# Side-chain edits in a minibinder against a halobacterial MarR family regulator

The target was a MarR family transcriptional regulator from Halobacteria, and the sequence used may represent a single domain of it. The binding site spanned the end of a helix, the strands that follow it, and loops near both ends of the chain. The binder was an 82-residue miniprotein that faced this site with a β-sheet and its loops.

Target sequence: MTDFSDPRPPLPEWILDAYDVLCTHSFNSAANEDSQSIPREEAIEVLCSSDELALEPEDATHAVSRLIERGYFYEVDSELRVTIPEE

Starting binder sequence: SFIYYLYKQVVKYLGFKNIKVKYYVDKEVDFKVIVFIDENGNAVVVWIDKDGDIYVYIDTKNRKVRITKAGKSAKEFFKKLQ

Folding the sequences together gives this model.
């Protein structure tokens, strides 16, 4: 049981689905286990080629932007990193 | 400015140099994200929620701190990192 009350505002379900797809991809393709990141361009490709989502590029770009604005990712030199919540 | 205040805390307590700052505001829900990135890719991420509560995340070579509620002022949070 966790006491962390997540302050991040709700996001549309399809954007949270995109977040889940990207986190799963980043975990499965991590070249360095100490770092979980995904290039922004790769993230867009993953979302567009996902059988579950099949997003158009504009929608994939929008989803990534919303995830950054709402604190799910942050970007360093075109790499998306996960903001890890307190458990 | 509040971002400049945070910038000074990051420099003083974490020693960041040549900092890049990114700022995101979602005005519809009054949620703010501020990212401080130093020359080595070390990062501090700050959230400010609709009530003005500050949350801090640290991802540096020397330490990682999961997103943690700092309250209305981040100064005491950063001071405890020393």
């Amino acid at each position: 049981m966790t006491d962390f009350s997540d302050p991040r505002p709700p996001l549309p379900e399809w954007i949270l689905d995109a977040y889940d797809v990207l986190c799963t991809h980043s975990f499965n393709s991590a070249a360095n286990e100490d770092s979980q990141s995904i290039p922004r361009e790769e993230a867009i490709e993953v979302l567009c080629s996902s059988d579950e989502l099949a997003l158009e590029p504009e929608d994939a770009t929008h989803a990534v932007s919303r995830l950054i604005e709402r604190g799910y990712f942050y970007e360093v030199d075109s790499e998306l990193r996960v903001t890890i919540p307190e458990e | 400015s509040f971002i400049y205040y945070l910038y000074k805390q990051v420099v003083k307590y974490l020693g960041f140099k040549n900092i890049k700052v990114k700022y995101y505001v979602d005005k519809e829900v009054d949620f703010k994200v501020i990212v401080f990135i130093d020359e080595n890719g070390n990062a501090v991420v700050v959230w400010i929620d609709k009530d003005g509560d500050i949350y801090v995340y640290i991802d540096t070579k020397n330490r990682k701190v999961r997103i943690t509620k700092a309250g209305k002022s981040a100064k005491e949070f950063f001071k405890k990192l020393q």

All structures and binding effects described here were computed, and would need to be confirmed by experiment. Each variant was built on the best design so far, called the working design, and compared with it. Edits always refer to the binder.

## The sheet face and its neighbouring loops

I37L+K64E left predicted binding about unchanged. On the binder's second strand, Leu37 lay against target Val76 as isoleucine had, a conservative exchange between hydrophobic side chains of equal size. On the fifth strand, Glu64 gave up the lysine's hydrogen bond to the backbone of target Asp34 and only grazed target Ile84, suggesting that this bond was dispensable. The starting sequence remained the working design.

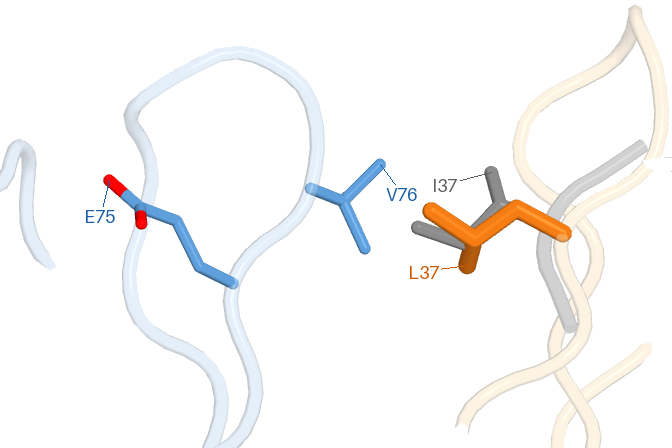
I37L beside target Glu75 and Val76, with the old side chain in gray, the new one in orange and target residues in blue. These views use one predicted model apiece and draw its polar contacts as dashes; some don't hold up in repeat predictions, and the text doesn't count them.

Y24H+Y57L produced a predicted gain. His24, on the binder's first strand, retained the tyrosine's contacts with target Ile68 and Glu69. Leu57, on the fourth strand, still met target Tyr74 and Thr83 but no longer reached Ile84, while binder Asp59 now lay against Tyr74. A smaller hydrophobic residue at position 57 may have let the sheet settle around that ring, although the effects of the two edits could not be separated. Both were carried forward.

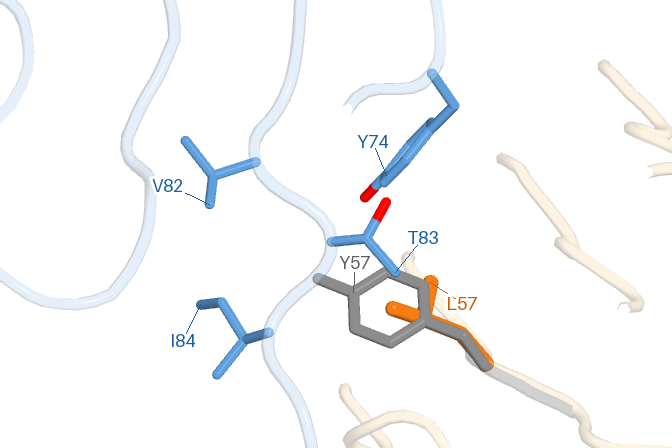
Y57L with target Tyr74, Val82, Thr83 and Ile84.

A predicted loss followed L57Y+R66P. The restored tyrosine regained target Ile84, but proline in the binder's loop at position 66 gave up the arginine's salt bridge to target Glu87 and its contact with Pro85. Although binder Ile67 picked up target Pro7 and Thr83, binder Trp47 lost Pro7 and Arg8, and binder Asp49 also left Pro7. Removing a positive charge beside the target's acidic tail could explain the result, as could the returning bulk at position 57. Neither edit was kept.

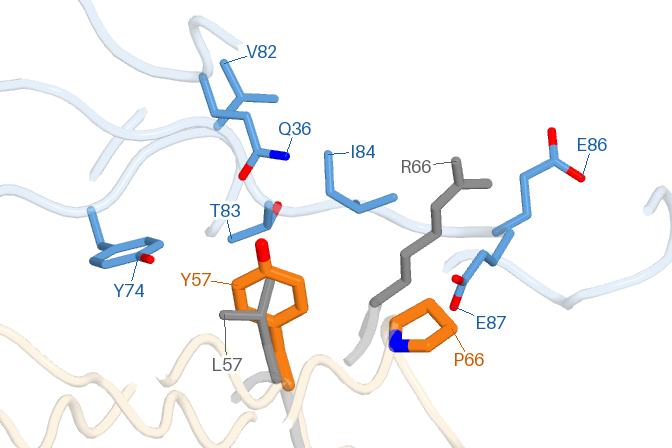
L57Y+R66P among target Gln36, Tyr74, Val82, Thr83, Ile84, Glu86 and Glu87.

## The sheet edge along the target's helix and strands

D26E+F31W also gave a predicted loss and was set aside. Asp26, on the binder's first strand, had formed salt bridges with target Arg66 and Arg70; the longer glutamate kept only the Arg70 pairing and remained near the like charge of target Glu69. On the second strand, Trp31 retained the phenylalanine's contacts with target Pro7, Arg8 and Pro9 but lost Arg70. Nearby contacts from binder Lys22, His24 and Val29 disappeared, despite new salt bridges from binder Arg66 to target Glu33 and Asp34. The larger side chains may have nudged this edge away from the helix.

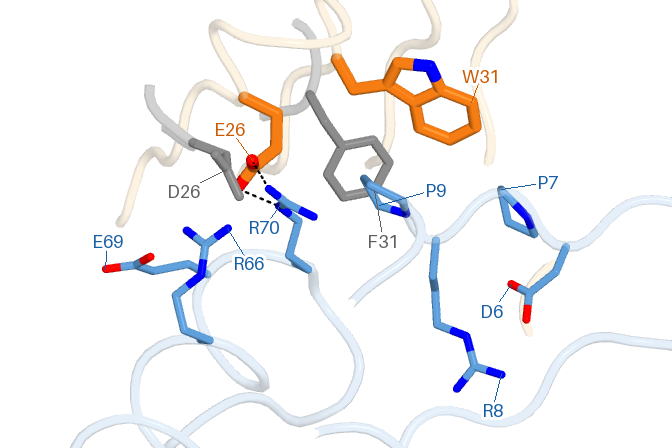
D26E+F31W near target Pro7, Arg8, Pro9, Arg66, Glu69 and Arg70.

With H24L+V35W, the predicted loss was large. Leu24 kept target Glu69 but lost Ile68, which was now contacted by the tryptophan on the binder's second strand, where valine had only brushed target Tyr74. Binder Lys22 lost its hydrogen bond to the backbone of target Glu75, and binder Trp47 left target Pro7 and Arg8. The bulky indole plausibly wedged the surfaces apart, though leucine may also have suited the acidic Glu69 poorly. The variant was discarded.

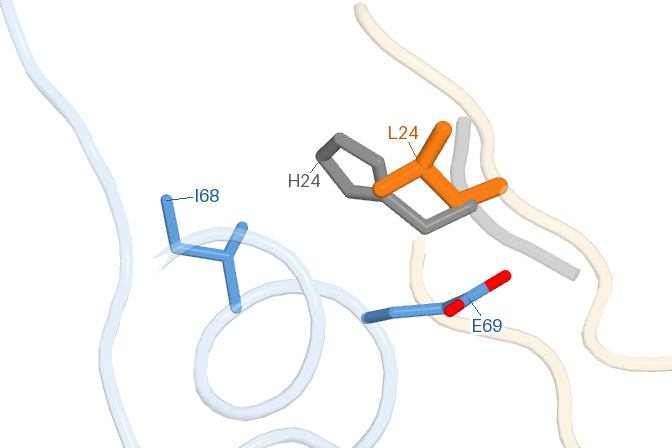
H24L next to target Ile68 and Glu69.

E28Q+I37Q brought neither a clear predicted gain nor a loss. Neutralising Glu28, in a binder loop, removed its salt bridges to target Arg66 and Arg70. Gln37 stayed against target Val76 and added a hydrogen bond to Asp77, while binder Lys22 formed a salt bridge with target Glu75. Either the new polar contacts offset those removed, or neither set mattered much. The working design stayed as it was.

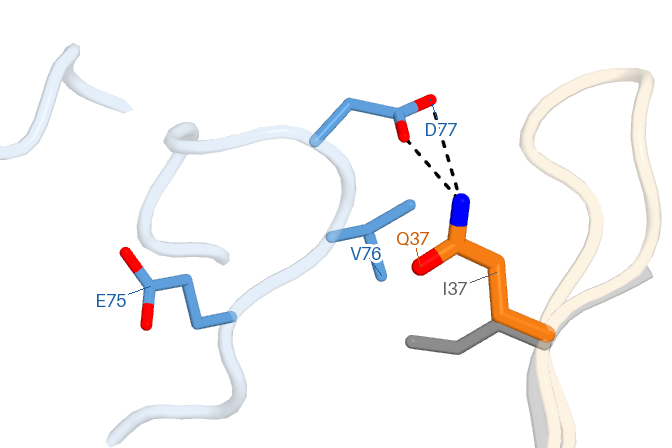
I37Q beside target Glu75, Val76 and Asp77.

## The target's terminal loops and the adjoining arginines

F31H+I67W led to a large predicted loss and was rejected. Binder Phe31 had covered target Pro7, Arg8, Pro9 and Arg70. The binder's loop residue Ile67 had touched target Phe4 and Pro85, with its backbone hydrogen-bonded to those of Ile84 and Glu86. The variant could not be placed reliably on the target, so its contacts were unknown. A polar ring beside the prolines or an oversized one in the loop could have been responsible.

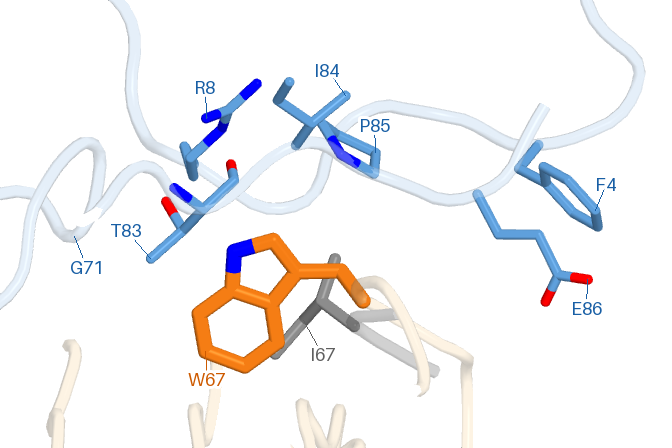
I67W with target Phe4, Arg8, Gly71, Thr83, Ile84, Pro85 and Glu86.

For R66K+I67F, the outcome was a predicted loss. Binder Lys66 preserved the salt bridge to target Glu87 but not the arginine's contacts with Ile84 and Pro85. Binder Phe67 touched target Thr83 and Pro85, yet lost Phe4 and the backbone hydrogen bonds to Ile84 and Glu86. Charge alone thus seemed insufficient to hold this loop in register with the target's tail. Arginine and isoleucine were retained.

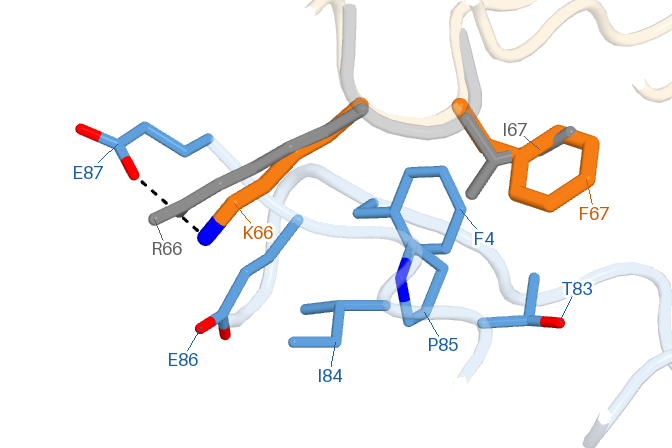
R66K+I67F against target Phe4, Thr83, Ile84, Pro85, Glu86 and Glu87.

E28Y+T68I incurred a large predicted loss and went no further. Binder Tyr28 abandoned the salt bridges to target Arg66 and Arg70 and found no lasting partner. Neither did Ile68 on the binder's sixth strand, where threonine had just skimmed target Glu86. Binder Phe31 lost target Arg8, and binder Asp49 lost Pro7. Since the same salt bridges had been removed without evident cost in the E28Q variant, the contacts did not readily explain a loss this large.

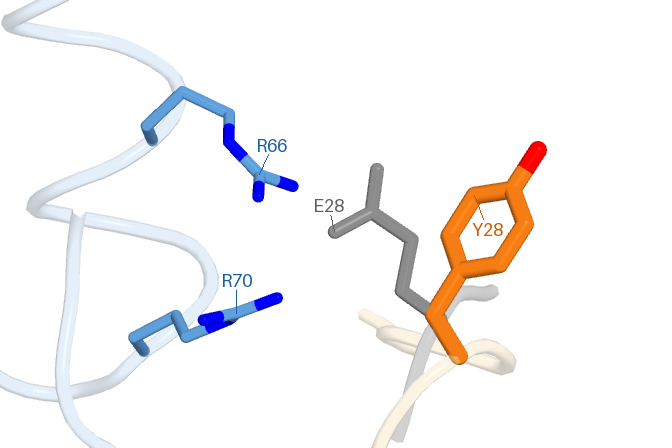
E28Y near target Arg66 and Arg70.

K22N+F31V yielded a predicted gain. Asn22, on the binder's first strand, lost the lysine's hydrogen bond to the backbone of target Glu75, and Val31 kept only target Pro9 among the phenylalanine's partners. Elsewhere, binder His24 left target Ile68 and binder Asp49 left Pro7, but binder Val33 met target Arg70, binder Tyr55 met target Ser5, and binder Arg66 paired with target Glu33. Valine is compact and favours strands, so it may have let its neighbours approach the target, although Asn22 could also have contributed. This variant became the working design.

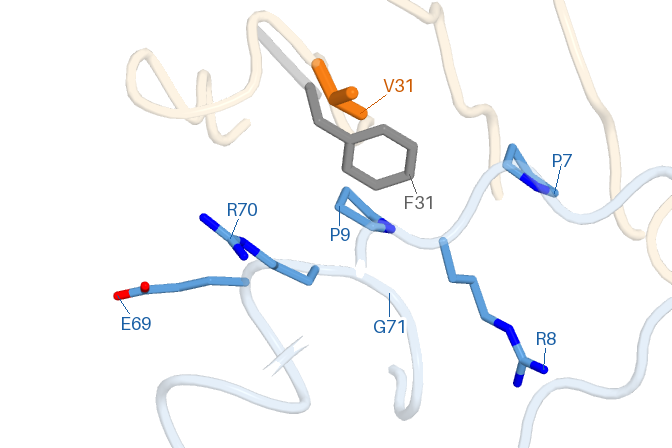
F31V with target Pro7, Arg8, Pro9, Glu69, Arg70 and Gly71.

## The patch around target Tyr74 and Thr83

V45I+I67V caused a large predicted loss, despite the conservative chemistry. On the binder's third strand, Ile45 still touched target Tyr74, but binder Val35 no longer did. Binder Ile67 had by now been nestled among target Pro7, Arg8, Thr83, Ile84 and Pro85; valine kept only Pro7 and Ile84 and lost the backbone hydrogen bonds. The shorter side chain probably underfilled this space, while the longer one may have crowded Tyr74. Both edits were dropped.

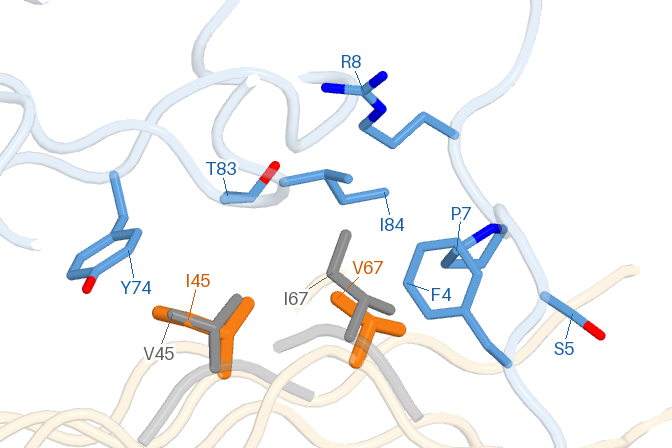
V45I+I67V among target Phe4, Ser5, Pro7, Arg8, Tyr74, Thr83 and Ile84.

D26E+L57V was likewise discarded after a large predicted loss. This time binder Glu26 maintained the salt bridges to target Arg66 and Arg70, still close to Glu69. Binder Val57 touched target Thr83 but fell short of Tyr74. Binder Val29 also left target Arg70, and binder Arg66 lost target Glu33 and Asp34. The missing Tyr74 contact offered the more direct explanation, but D26E had now appeared in two losses and could not be excluded.

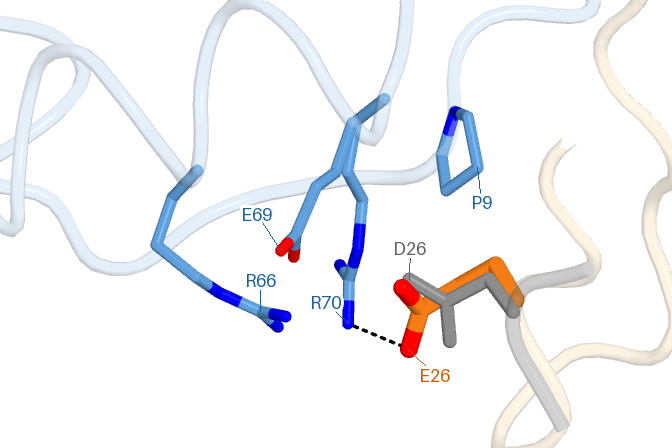
D26E beside target Pro9, Arg66, Glu69 and Arg70.

A large predicted loss resulted from I37K+L57A, which was not adopted. No dependable model of the complex emerged. The edits put a charge where binder Ile37 had rested on target Val76, and left only a methyl group where binder Leu57 had spanned target Tyr74 and Thr83. A cavity at position 57 would fit the earlier valine result, although the lysine's share remained unknown.

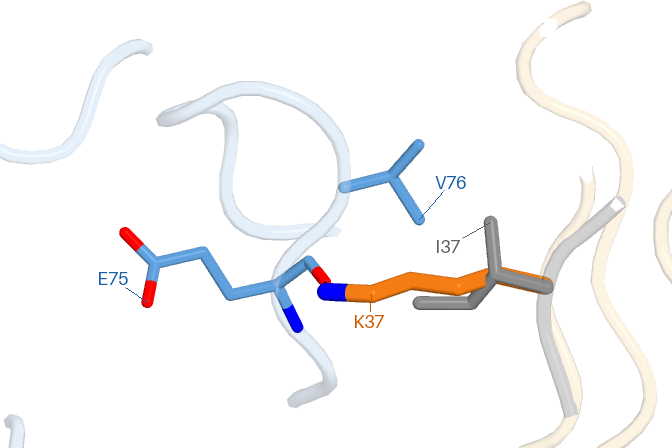
I37K next to target Glu75 and Val76.

## The binder's loop at the acidic tail, and the helix contact

R66K+I67W gave a large predicted loss. Binder Lys66 lacked the arginine's salt bridges to target Glu33 and Asp34 and only skirted Ile84 and Glu86. Binder Trp67 preserved the backbone hydrogen bonds and touched target Pro7 and Pro85, but lost Arg8, Thr83 and Ile84. Binder Val33, Tyr55 and Asp59 also shed contacts. The backbone pairing was apparently not enough without well-fitted side chains, and the working design was left unchanged.

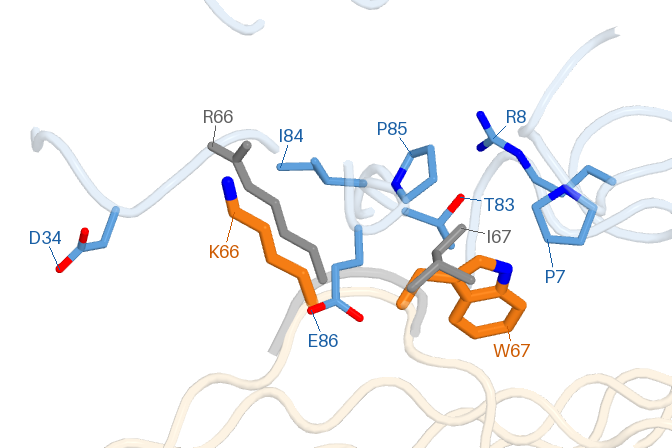
R66K+I67W with target Pro7, Arg8, Asp34, Thr83, Ile84, Pro85 and Glu86.

The predicted loss for R66F+K69T was also large. Binder position 69, on the sixth strand, made no persistent target contact as either lysine or threonine. Binder Phe66 could not pair with target Glu33 and Asp34, and lay against Phe4, Pro7 and Ile84 instead. Binder Ile67 lost target Pro7 and Arg8, and binder Leu57 lost Tyr74. The ring may have competed for its neighbour's hydrophobic surface while leaving the acids unpartnered. Neither edit was retained.

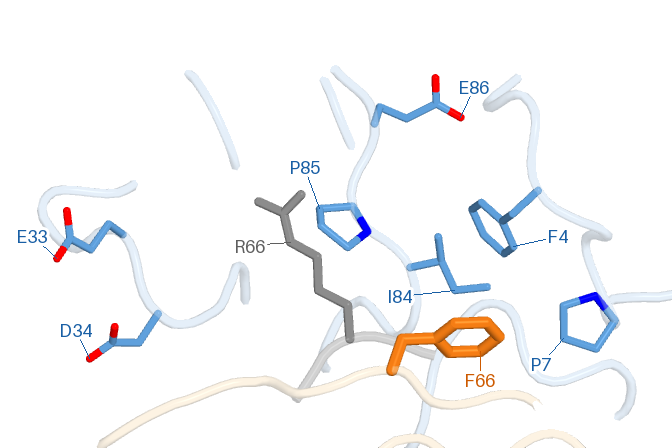
R66F near target Phe4, Pro7, Glu33, Asp34, Ile84, Pro85 and Glu86.

H24R+A43I ended in a large predicted loss and was rejected, with the binder's placement too uncertain to assign contacts. Binder His24 had rested on target Glu69, and Ala43, on the binder's third strand, on target Tyr74. Arginine might have complemented Glu69, but would also have been near the helix's own arginines. Isoleucine may simply have been too large for the space beside Tyr74.

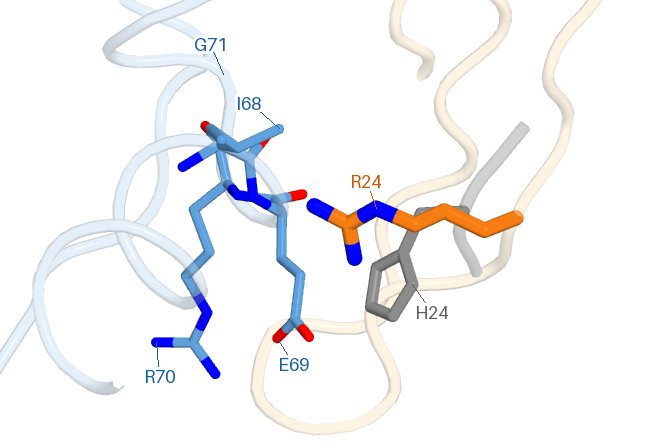
H24R with target Ile68, Glu69, Arg70 and Gly71, shown with the variant laid onto the earlier design's pose.

## What the target asks of a binder

The best design carried K22N+Y24H+F31V+Y57L. It showed a large predicted gain over the starting sequence, and its interface was modelled with confidence.

Final binder sequence: SFIYYLYKQVVKYLGFKNIKVNYHVDKEVDVKVIVFIDENGNAVVVWIDKDGDIYVLIDTKNRKVRITKAGKSAKEFFKKLQ

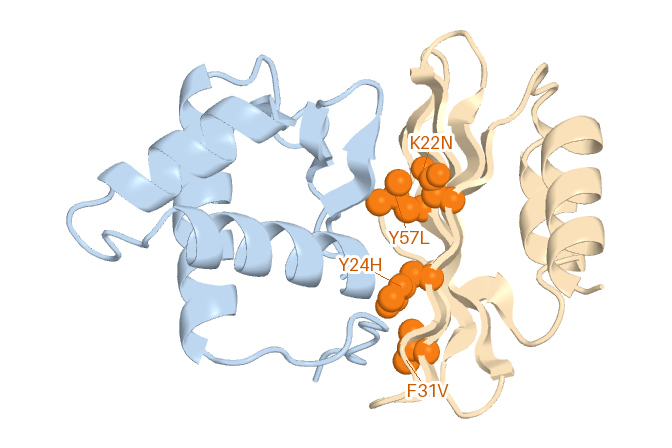
The whole final complex, with the target in pale blue, the binder in pale orange and side chains that differ from the start as orange spheres.

Because the edits came in pairs, the preferences at individual positions remained inferences. The predictions favoured a compact hydrophobic face around target Tyr74, formed by binder Val35, Ala43, Val45 and Leu57. Variants that enlarged the first three, or moved position 57 to a larger or smaller residue, all gave predicted losses. Binder Asp59, pairing with target Tyr74 and Arg81, and Trp47, spanning target Pro7, Arg8, Gly71 and Thr83, bordered this face but were never varied.

At the target's terminal loops, the predictions favoured binder Arg66, which combined salt bridges with close packing, and Ile67, which filled the space between the chain ends while hydrogen-bonding through its backbone. Every variant replacing either gave a predicted loss, even with lysine or valine.

Along the helix, the favoured binder had histidine at 24, aspartate at 26 facing the target's arginines, and a small hydrophobic residue at 31 against target Pro9. Binder positions 22 and 64 appeared more forgiving, as did glutamine at 28 and leucine or glutamine at 37. Overall, the predictions argued against adding bulky aromatic residues, trimming Leu57 or Ile67, and disturbing the pairing between the binder's loop and the target's tail.